User: The target is mRNA interferase, with this sequence: MNVKRGDVFFADLSPVVGSEQGGTRPVLIIQNDIGNRFSPTVIIAAITAQIQKAKLPTHVEINAEKYGFERDSVILLEQVRTIDKSRLTDRITQLDHAVMEKVDGALMISLGLVKF

The starting minibinder is: SEEDEKVREKAKKLLQKQLKVLEKLEDEERKEQARKQIEKFIRLIEEGVALRKLAAQIWAIKNIFDYQGLLSPESEKAFDEVFDKTQERIAAQ

Computed backbone of the complex, before any changes:
Amino acid sequence: MNVKRGDVFFADLSPVVGSEQGGTRPVLIIQNDIGNRFSPTVIIAAITAQIQKAKLPTHVEINAEKYGFERDSVILLEQVRTIDKSRLTDRITQLDHAVMEKVDGALMISLGLVKF
Amino acid sequence: SEEDEKVREKAKKLLQKQLKVLEKLEDEERKEQARKQIEKFIRLIEEGVALRKLAAQIWAIKNIFDYQGLLSPESEKAFDEVFDKTQERIAAQ
């Protein structure tokens, strides 16, 4: 399976606990491409179409029209997981550099690499 | 390049302005923590930070300021202009 950072795949994220995002849903590959090539696992962030009433600084919006999504969506960089590649199914698209730079910023916030 | 350095200089000036905005915070611990983060960022710019990392850091700081209620419409425009200019330079490479 050819996986690159910035790819969006469908993945089965069940089972989950508590406030974790579950079910079959789009996920963003955030793992570096060395790991994507050589590891049996990938690091992903969950994507949701749910409207957020309280927006977090770790959220990155995806415009449906620009990226071919059915609905405007949000990448949840606080919902980061390591999953086995076998959980990945279909590749949907790849996000451009501009969105991925926003993702990088959100990851810095989520992982405590930038302090408030 | 000269064009890349122009973008770095714009980002540095933006962040120097945000240091002044931070002085309005009453919480001294939050203020000091944010000041240290922005000063570290300015040092990375002075050392020639890669434009892709610069774009990510500018976006992160903008979002943190927005979440904390520190982002004026003027500042938002300035952050967006620096982010967009950085993207243009990245695309040109």

Expert: All structures and effects here are computed rather than measured, with each effect drawn from a comparison of predicted interfaces.

User: The first step makes two replacements in the binder's third helix, R52K and A60S. What happens?

Expert: Predicted binding is essentially unchanged, so the starting design remains the parent. R52 hydrogen-bonds to the target's H97 and rests against it, whereas the shorter lysine only grazes the target's E101. S60 keeps alanine's contacts with target G105 and I109, suggesting that a small hydroxyl group fits there.

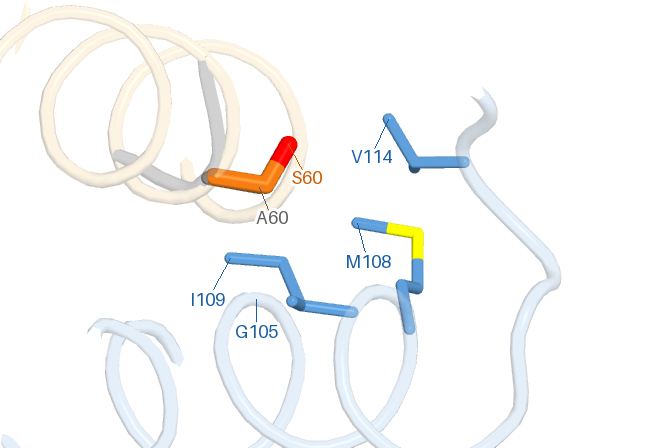
A60S is shown with target G105, M108, I109 and V114, with the old side chain gray, the new one orange and target residues blue. In every panel, a dashed line is a polar contact in that particular model; some don't hold up in repeat predictions, and the text doesn't count them.

User: What about Q33Y, in the binder's second helix?

Expert: It is predicted to impair binding severely. Q33 lies against F116, the target's terminal residue, but with tyrosine the binder cannot be placed reliably. Two aromatic rings can pair well, yet this one may be too bulky or rigid for the space.

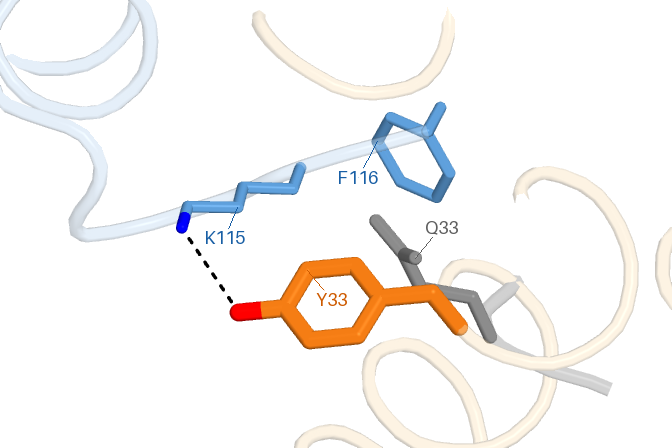
Q33Y is shown beside target K115 and F116.

User: And Q33N at the same position?

Expert: This variant is a better predicted binder and becomes the parent. Asparagine keeps the amide group, is one carbon shorter, and still touches the target's F116. A less flexible side chain may settle there more easily, though the contact alone does not explain the gain.

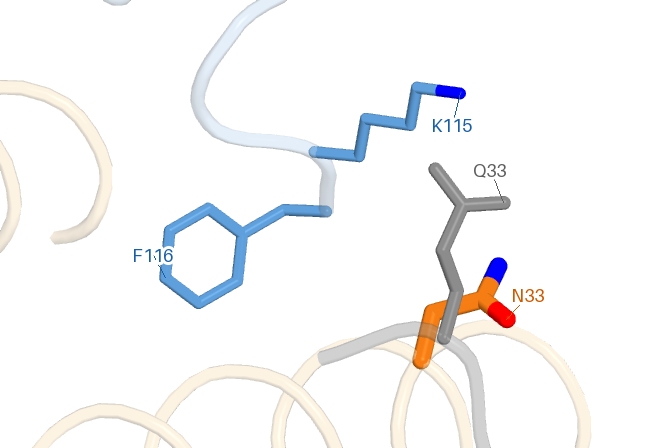
Q33N appears with target K115 and F116.

User: The next step combines Q37T and L44Q, both in helix 2. How does it fare?

Expert: The predicted effect is positive, and both replacements are carried forward. Like glutamine, T37 touches target V114 and hydrogen-bonds to the backbone of target K115, although it gives up contact with F116. Threonine's methyl and hydroxyl plausibly suit this partly greasy, partly polar spot. Position 44 has no steady target contact before or after. Nearby, binder R30 and N33 gain contacts with the target's tail while A34, I64 and F65 each lose one. Neither replacement can be credited alone.

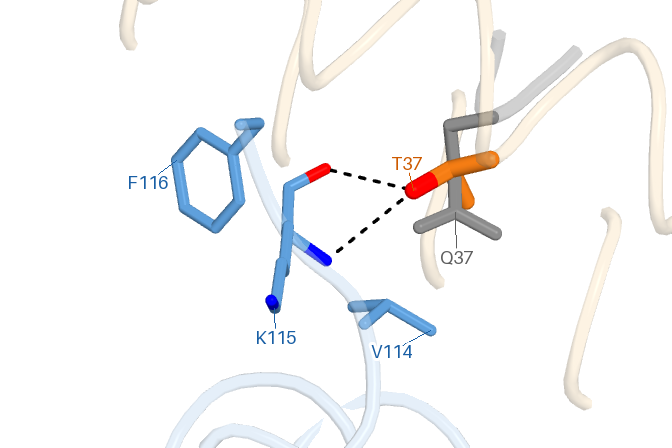
Q37T is shown with target V114, K115 and F116.

User: What do R30M and A60N do together?

Expert: They make a far poorer predicted binder, with no dependable bound arrangement. In the parent, R30 touches target F116, and A60 sits against target G105 and I109. Glycine lets another helix approach closely, so asparagine may crowd that spot, although the loss of R30 could also matter.

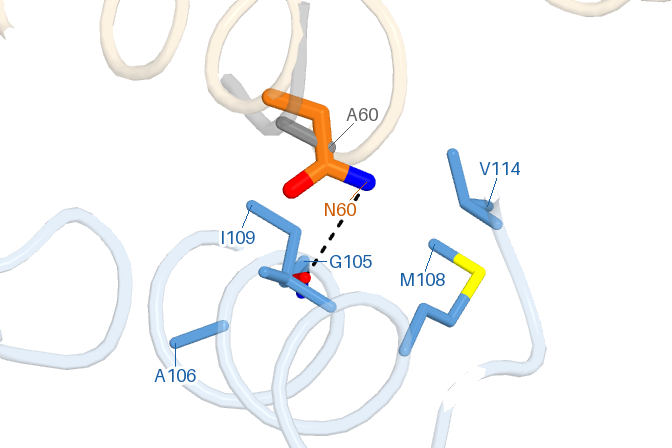
A60N is drawn among target G105, A106, M108, I109 and V114.

User: How about A34Y with Q87Y?

Expert: The predicted effect is strongly negative, and the binder's placement becomes uncertain. A34 only brushes target K115 and F116, while Q87, in helix 4, hydrogen-bonds to target H97 and E101 and touches A98. Tyrosine may be unable to reproduce that amide's bonds, but either ring could be responsible.

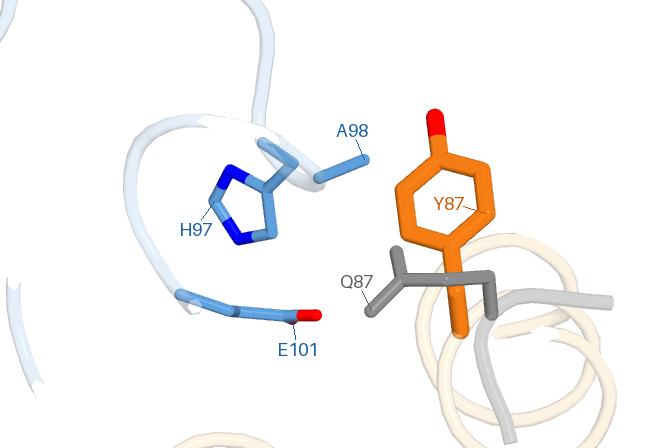
Q87Y is shown with target H97, A98 and E101.

User: What does A56L do by itself?

Expert: It is predicted to impair binding greatly. A56, in helix 3, rests against the target's D104, and the leucine variant yields no trustworthy complex. The likely reason is that a methyl group fits between these helices, whereas a larger, greasy branch crowds the aspartate.

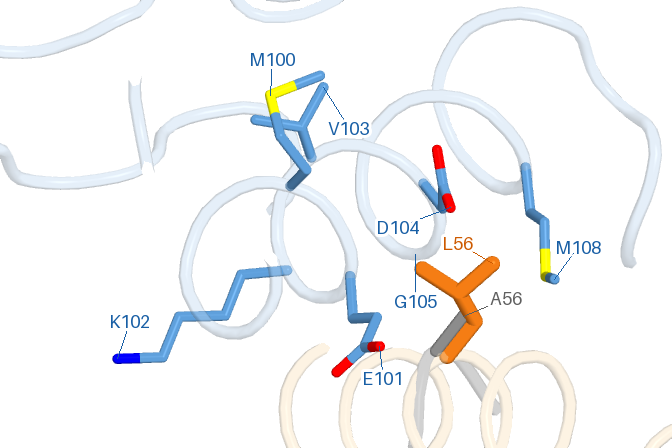
A56L is overlaid on the parent's pose, with target M100, E101, K102, V103, D104, G105 and M108.

User: Suppose Q87Y is paired with F83I, also in helix 4?

Expert: That is a much poorer predicted binder, again without a reliable placement. The parent's F83 lies against target K102, and Q87 bonds to target H97 and E101. Both variants containing Q87Y fare badly, which casts suspicion on tyrosine without isolating it.

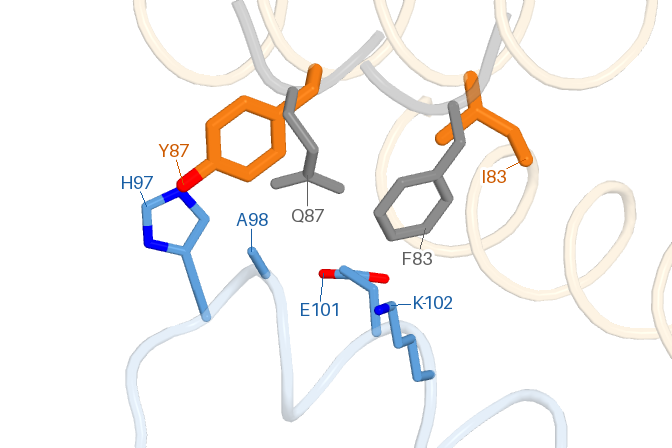
Q87Y and F83I appear with target H97, A98, E101 and K102.

User: What comes of N33K and F83W?

Expert: Their predicted effect is sharply negative. N33 contacts target K115 and F116, and F83 contacts target K102, but the variant's structure is too uncertain to read new contacts from. Lysine might be repelled by K115, or tryptophan might be too large for its site.

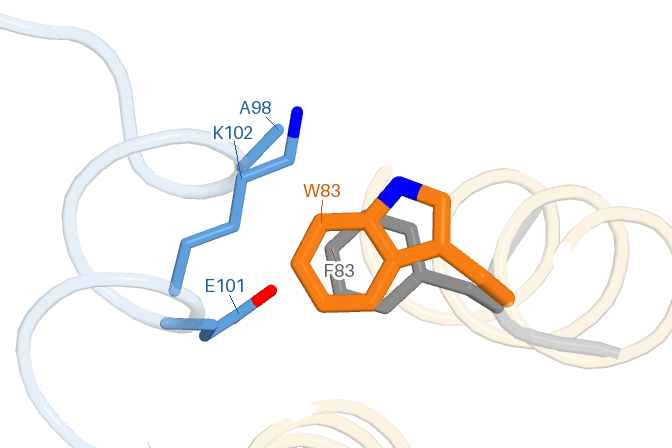
F83W is laid onto the parent's pose beside target A98, E101 and K102.

User: And a step with A60T and I90N?

Expert: It is predicted to impair binding heavily, despite new hydrogen bonds. T60 bonds to the backbone of target G105 and still touches I109. In helix 4, N90 bonds to target E101, which isoleucine only skimmed. However, binder R52 no longer nestles against E101, and binder I64 loses I109. Threonine's branch may disturb the close fit, though I90N could contribute. Added hydrogen bonds need not make up for lost packing.

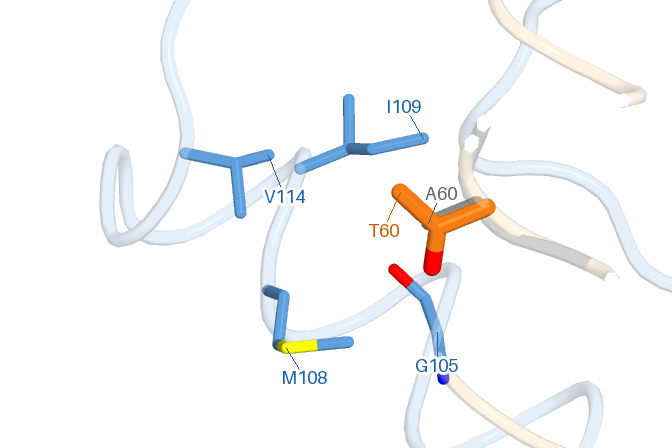
A60T is shown with target G105, M108, I109 and V114.

User: What is the result of A34E with D66M?

Expert: The variant is a far poorer predicted binder, and no credible complex emerges. A34 lightly touches target K115 and F116, while D66, in helix 3, has no steady contact in this parent. A charged glutamate may sit badly by the F116 ring, but the contacts do not settle the cause.

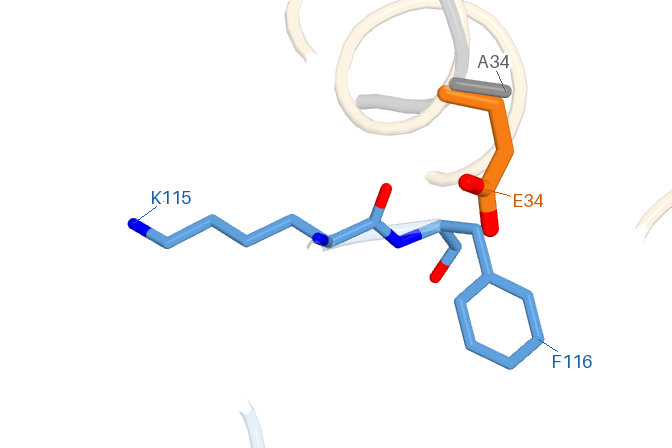
A34E is overlaid on the parent's pose near target K115 and F116.

User: How does A60L fare alone?

Expert: The predicted effect is strongly negative. Alanine's fit against target G105 and I109 gives way to an uncertain placement. Leucine might seem a good hydrophobic partner for I109, but the results with serine, asparagine, threonine and now leucine are all consistent with a tight size limit.

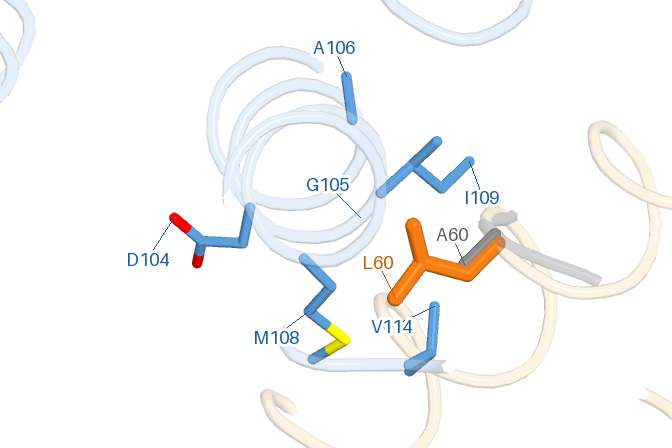
A60L is laid onto the parent's pose among target D104, G105, A106, M108, I109 and V114.

User: What about R52L together with A56L?

Expert: The pair is predicted to impair binding severely, leaving no reliable bound structure. The parent's R52 touches target H97 and forms a salt bridge with target E101, which leucine cannot do. Since A56L alone is already very damaging, this step says little about R52L.

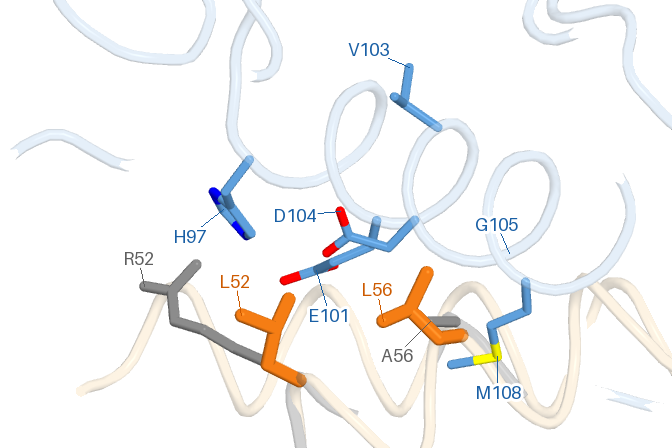
A56L and R52L are overlaid on the parent's pose with target H97, E101, V103, D104, G105 and M108.

User: What happens with A34V and W59S?

Expert: They are predicted to improve binding, and this variant becomes the parent. V34 settles against target F116, which alanine scarcely reached, and a compact hydrophobic branch plausibly suits that ring. In helix 3, S59 keeps tryptophan's contact with target K102 with much less bulk. Binder N33 and N63 gain hydrogen bonds to the backbones of target F116 and H59, respectively, and binder F83 reaches target A98, while R30 loses F116. Removing the large ring may allow a closer fit, but the two replacements' shares cannot be separated.

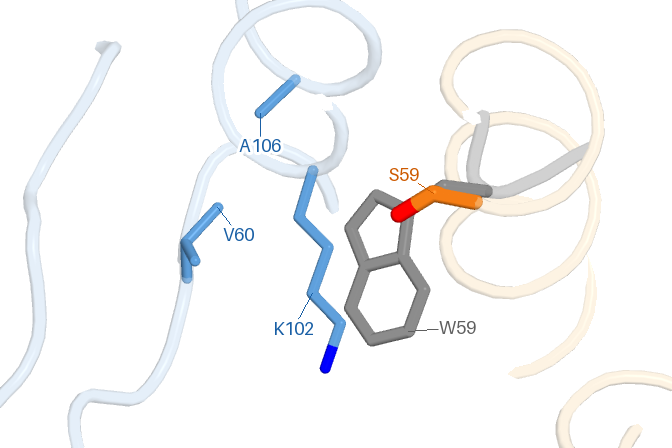
W59S is shown with target V60, K102 and A106.

User: How do K10E and N63Q compare with that parent?

Expert: They give a much poorer predicted binder. Position 10, in helix 1, has no steady target contact either way. N63 hydrogen-bonds to the backbones of target P57 and H59, whereas glutamine still touches P57 but makes neither bond. Binder N33 also loses its bond to target F116. The extra carbon probably misplaces the amide, though an effect of the K10E charge reversal cannot be excluded.

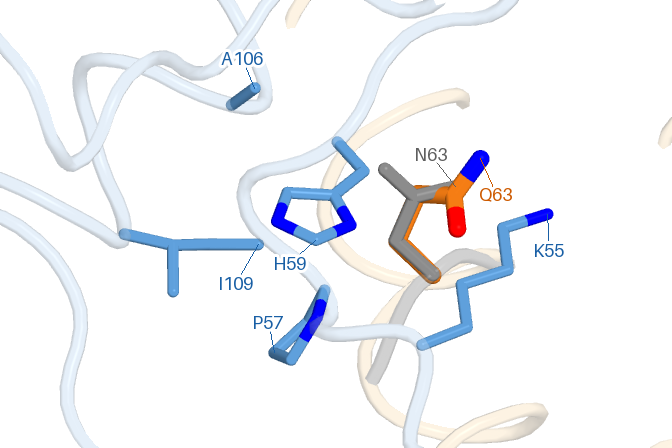
N63Q is drawn with target K55, P57, H59, A106 and I109.

User: And Q68L with F83D?

Expert: The predicted effect is about neutral, and the parent stays. Leucine at 68, in helix 3, loses glutamine's faint contact with target F116. F83 lies against target A98 and K102, while aspartate only grazes K102. The ring therefore seems dispensable here, perhaps because a negative charge near that lysine compensates.

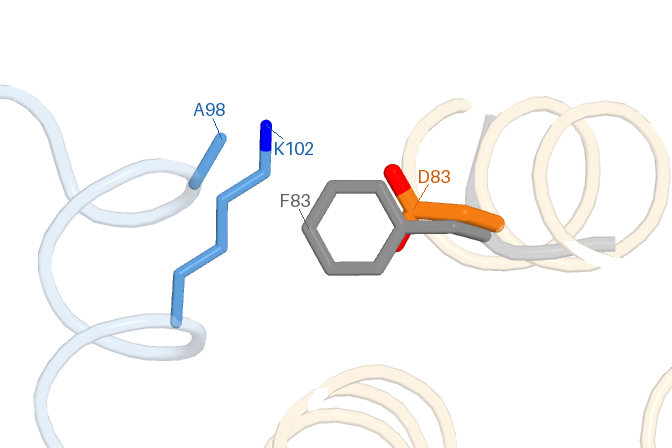
F83D appears beside target A98 and K102.

User: What if F83A is combined with D66F?

Expert: This step is predicted to impair binding greatly. In the current parent, D66 forms a salt bridge with target K55; phenylalanine touches that lysine but cannot pair with its charge. A83 has no steady target contact, and binder N63 loses its bond to target H59. Since the variant with F83D tolerates losing the ring, the salt bridge is a plausible cause, although alanine may carry its own cost.

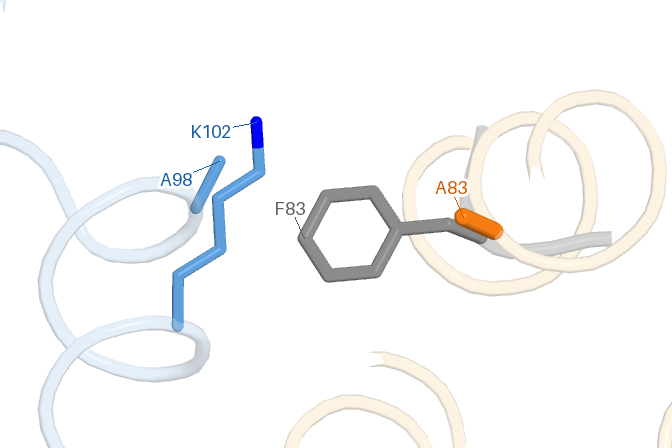
F83A is shown beside target A98 and K102.

User: What does R52K do on its own?

Expert: Predicted binding stays about level, so the parent keeps arginine. Lysine remains against target E101 but loses the salt bridge, along with the hydrogen bond and contact to target H97. As in the first step, a long, positive side chain appears sufficient without those exact bonds.

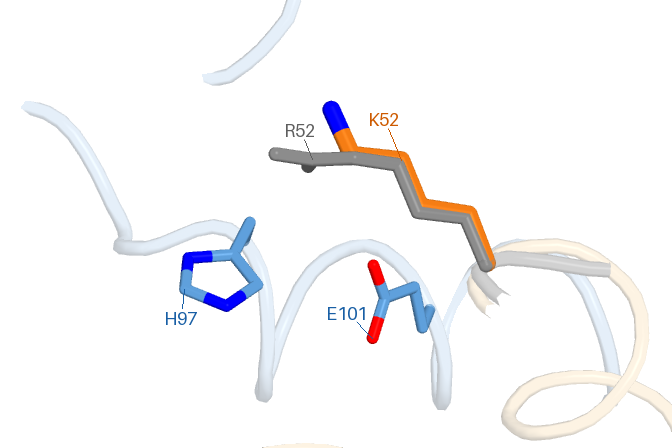
R52K is drawn with target H97 and E101.

User: How about N33L with I64R?

Expert: The predicted effect is strongly negative. N33 touches target K115 and F116 and bonds to the F116 backbone; leucine's side chain cannot form that bond and only brushes both residues. I64, in helix 3, lies against target I109 and F116, whereas arginine keeps only F116. Removing a polar anchor and putting charge into a hydrophobic patch could both contribute.

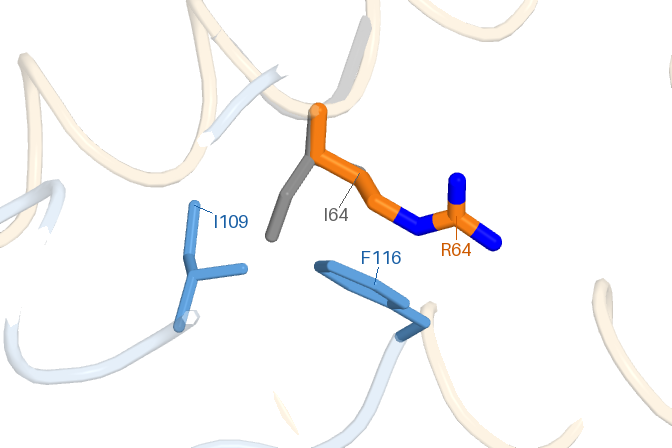
I64R is shown with target I109 and F116.

User: Which design comes out best overall?

Expert: The one carrying Q33N, A34V, Q37T, L44Q and W59S is a far better predicted binder than the start, with a confidently modelled interface. Its sequence is: SEEDEKVREKAKKLLQKQLKVLEKLEDEERKENVRKTIEKFIRQIEEGVALRKLAAQISAIKNIFDYQGLLSPESEKAFDEVFDKTQERIAAQ

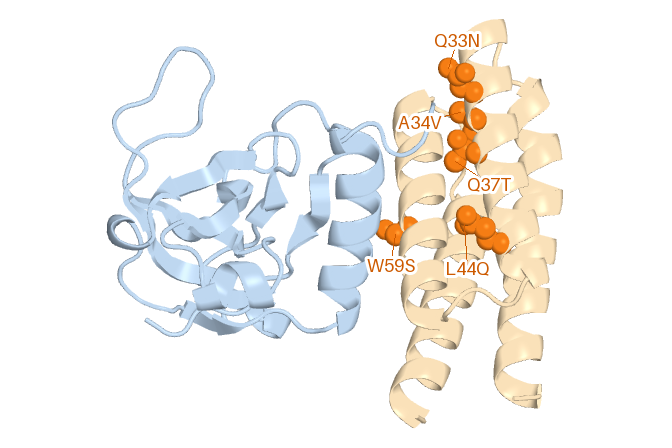
The whole final complex shows the target in pale blue and the binder in pale orange, with side chains that differ from the start as orange spheres.

User: What does this target want from a binder?

Expert: Along the target's tail, V114 to F116, the predictions favor compact side chains on helix 2: N33 and T37 for backbone hydrogen bonds, with V34 and F41 for hydrophobic contact. Against the target helix bearing D104, G105 and I109, they favor small residues, alanine at binder position 56 and alanine or serine at 60, followed by hydrophobic I64. Serine suffices at binder position 59.

Around target K55 to H59, the favored design uses N63 to bond to the backbone, D66 to pair with the lysine, and Y67 to cover target L56 and P57. Near target H97 to E101, it keeps a positive residue at 52, alanine at 55 and glutamine at 87, while position 83 allows some latitude.

The predictions argue most directly against leucine at binder positions 56 or 60 and tyrosine at 33. On the weaker evidence of paired replacements, they also disfavor lengthening N63, putting charge at 64, removing the charge at 66, and placing tyrosine at 87.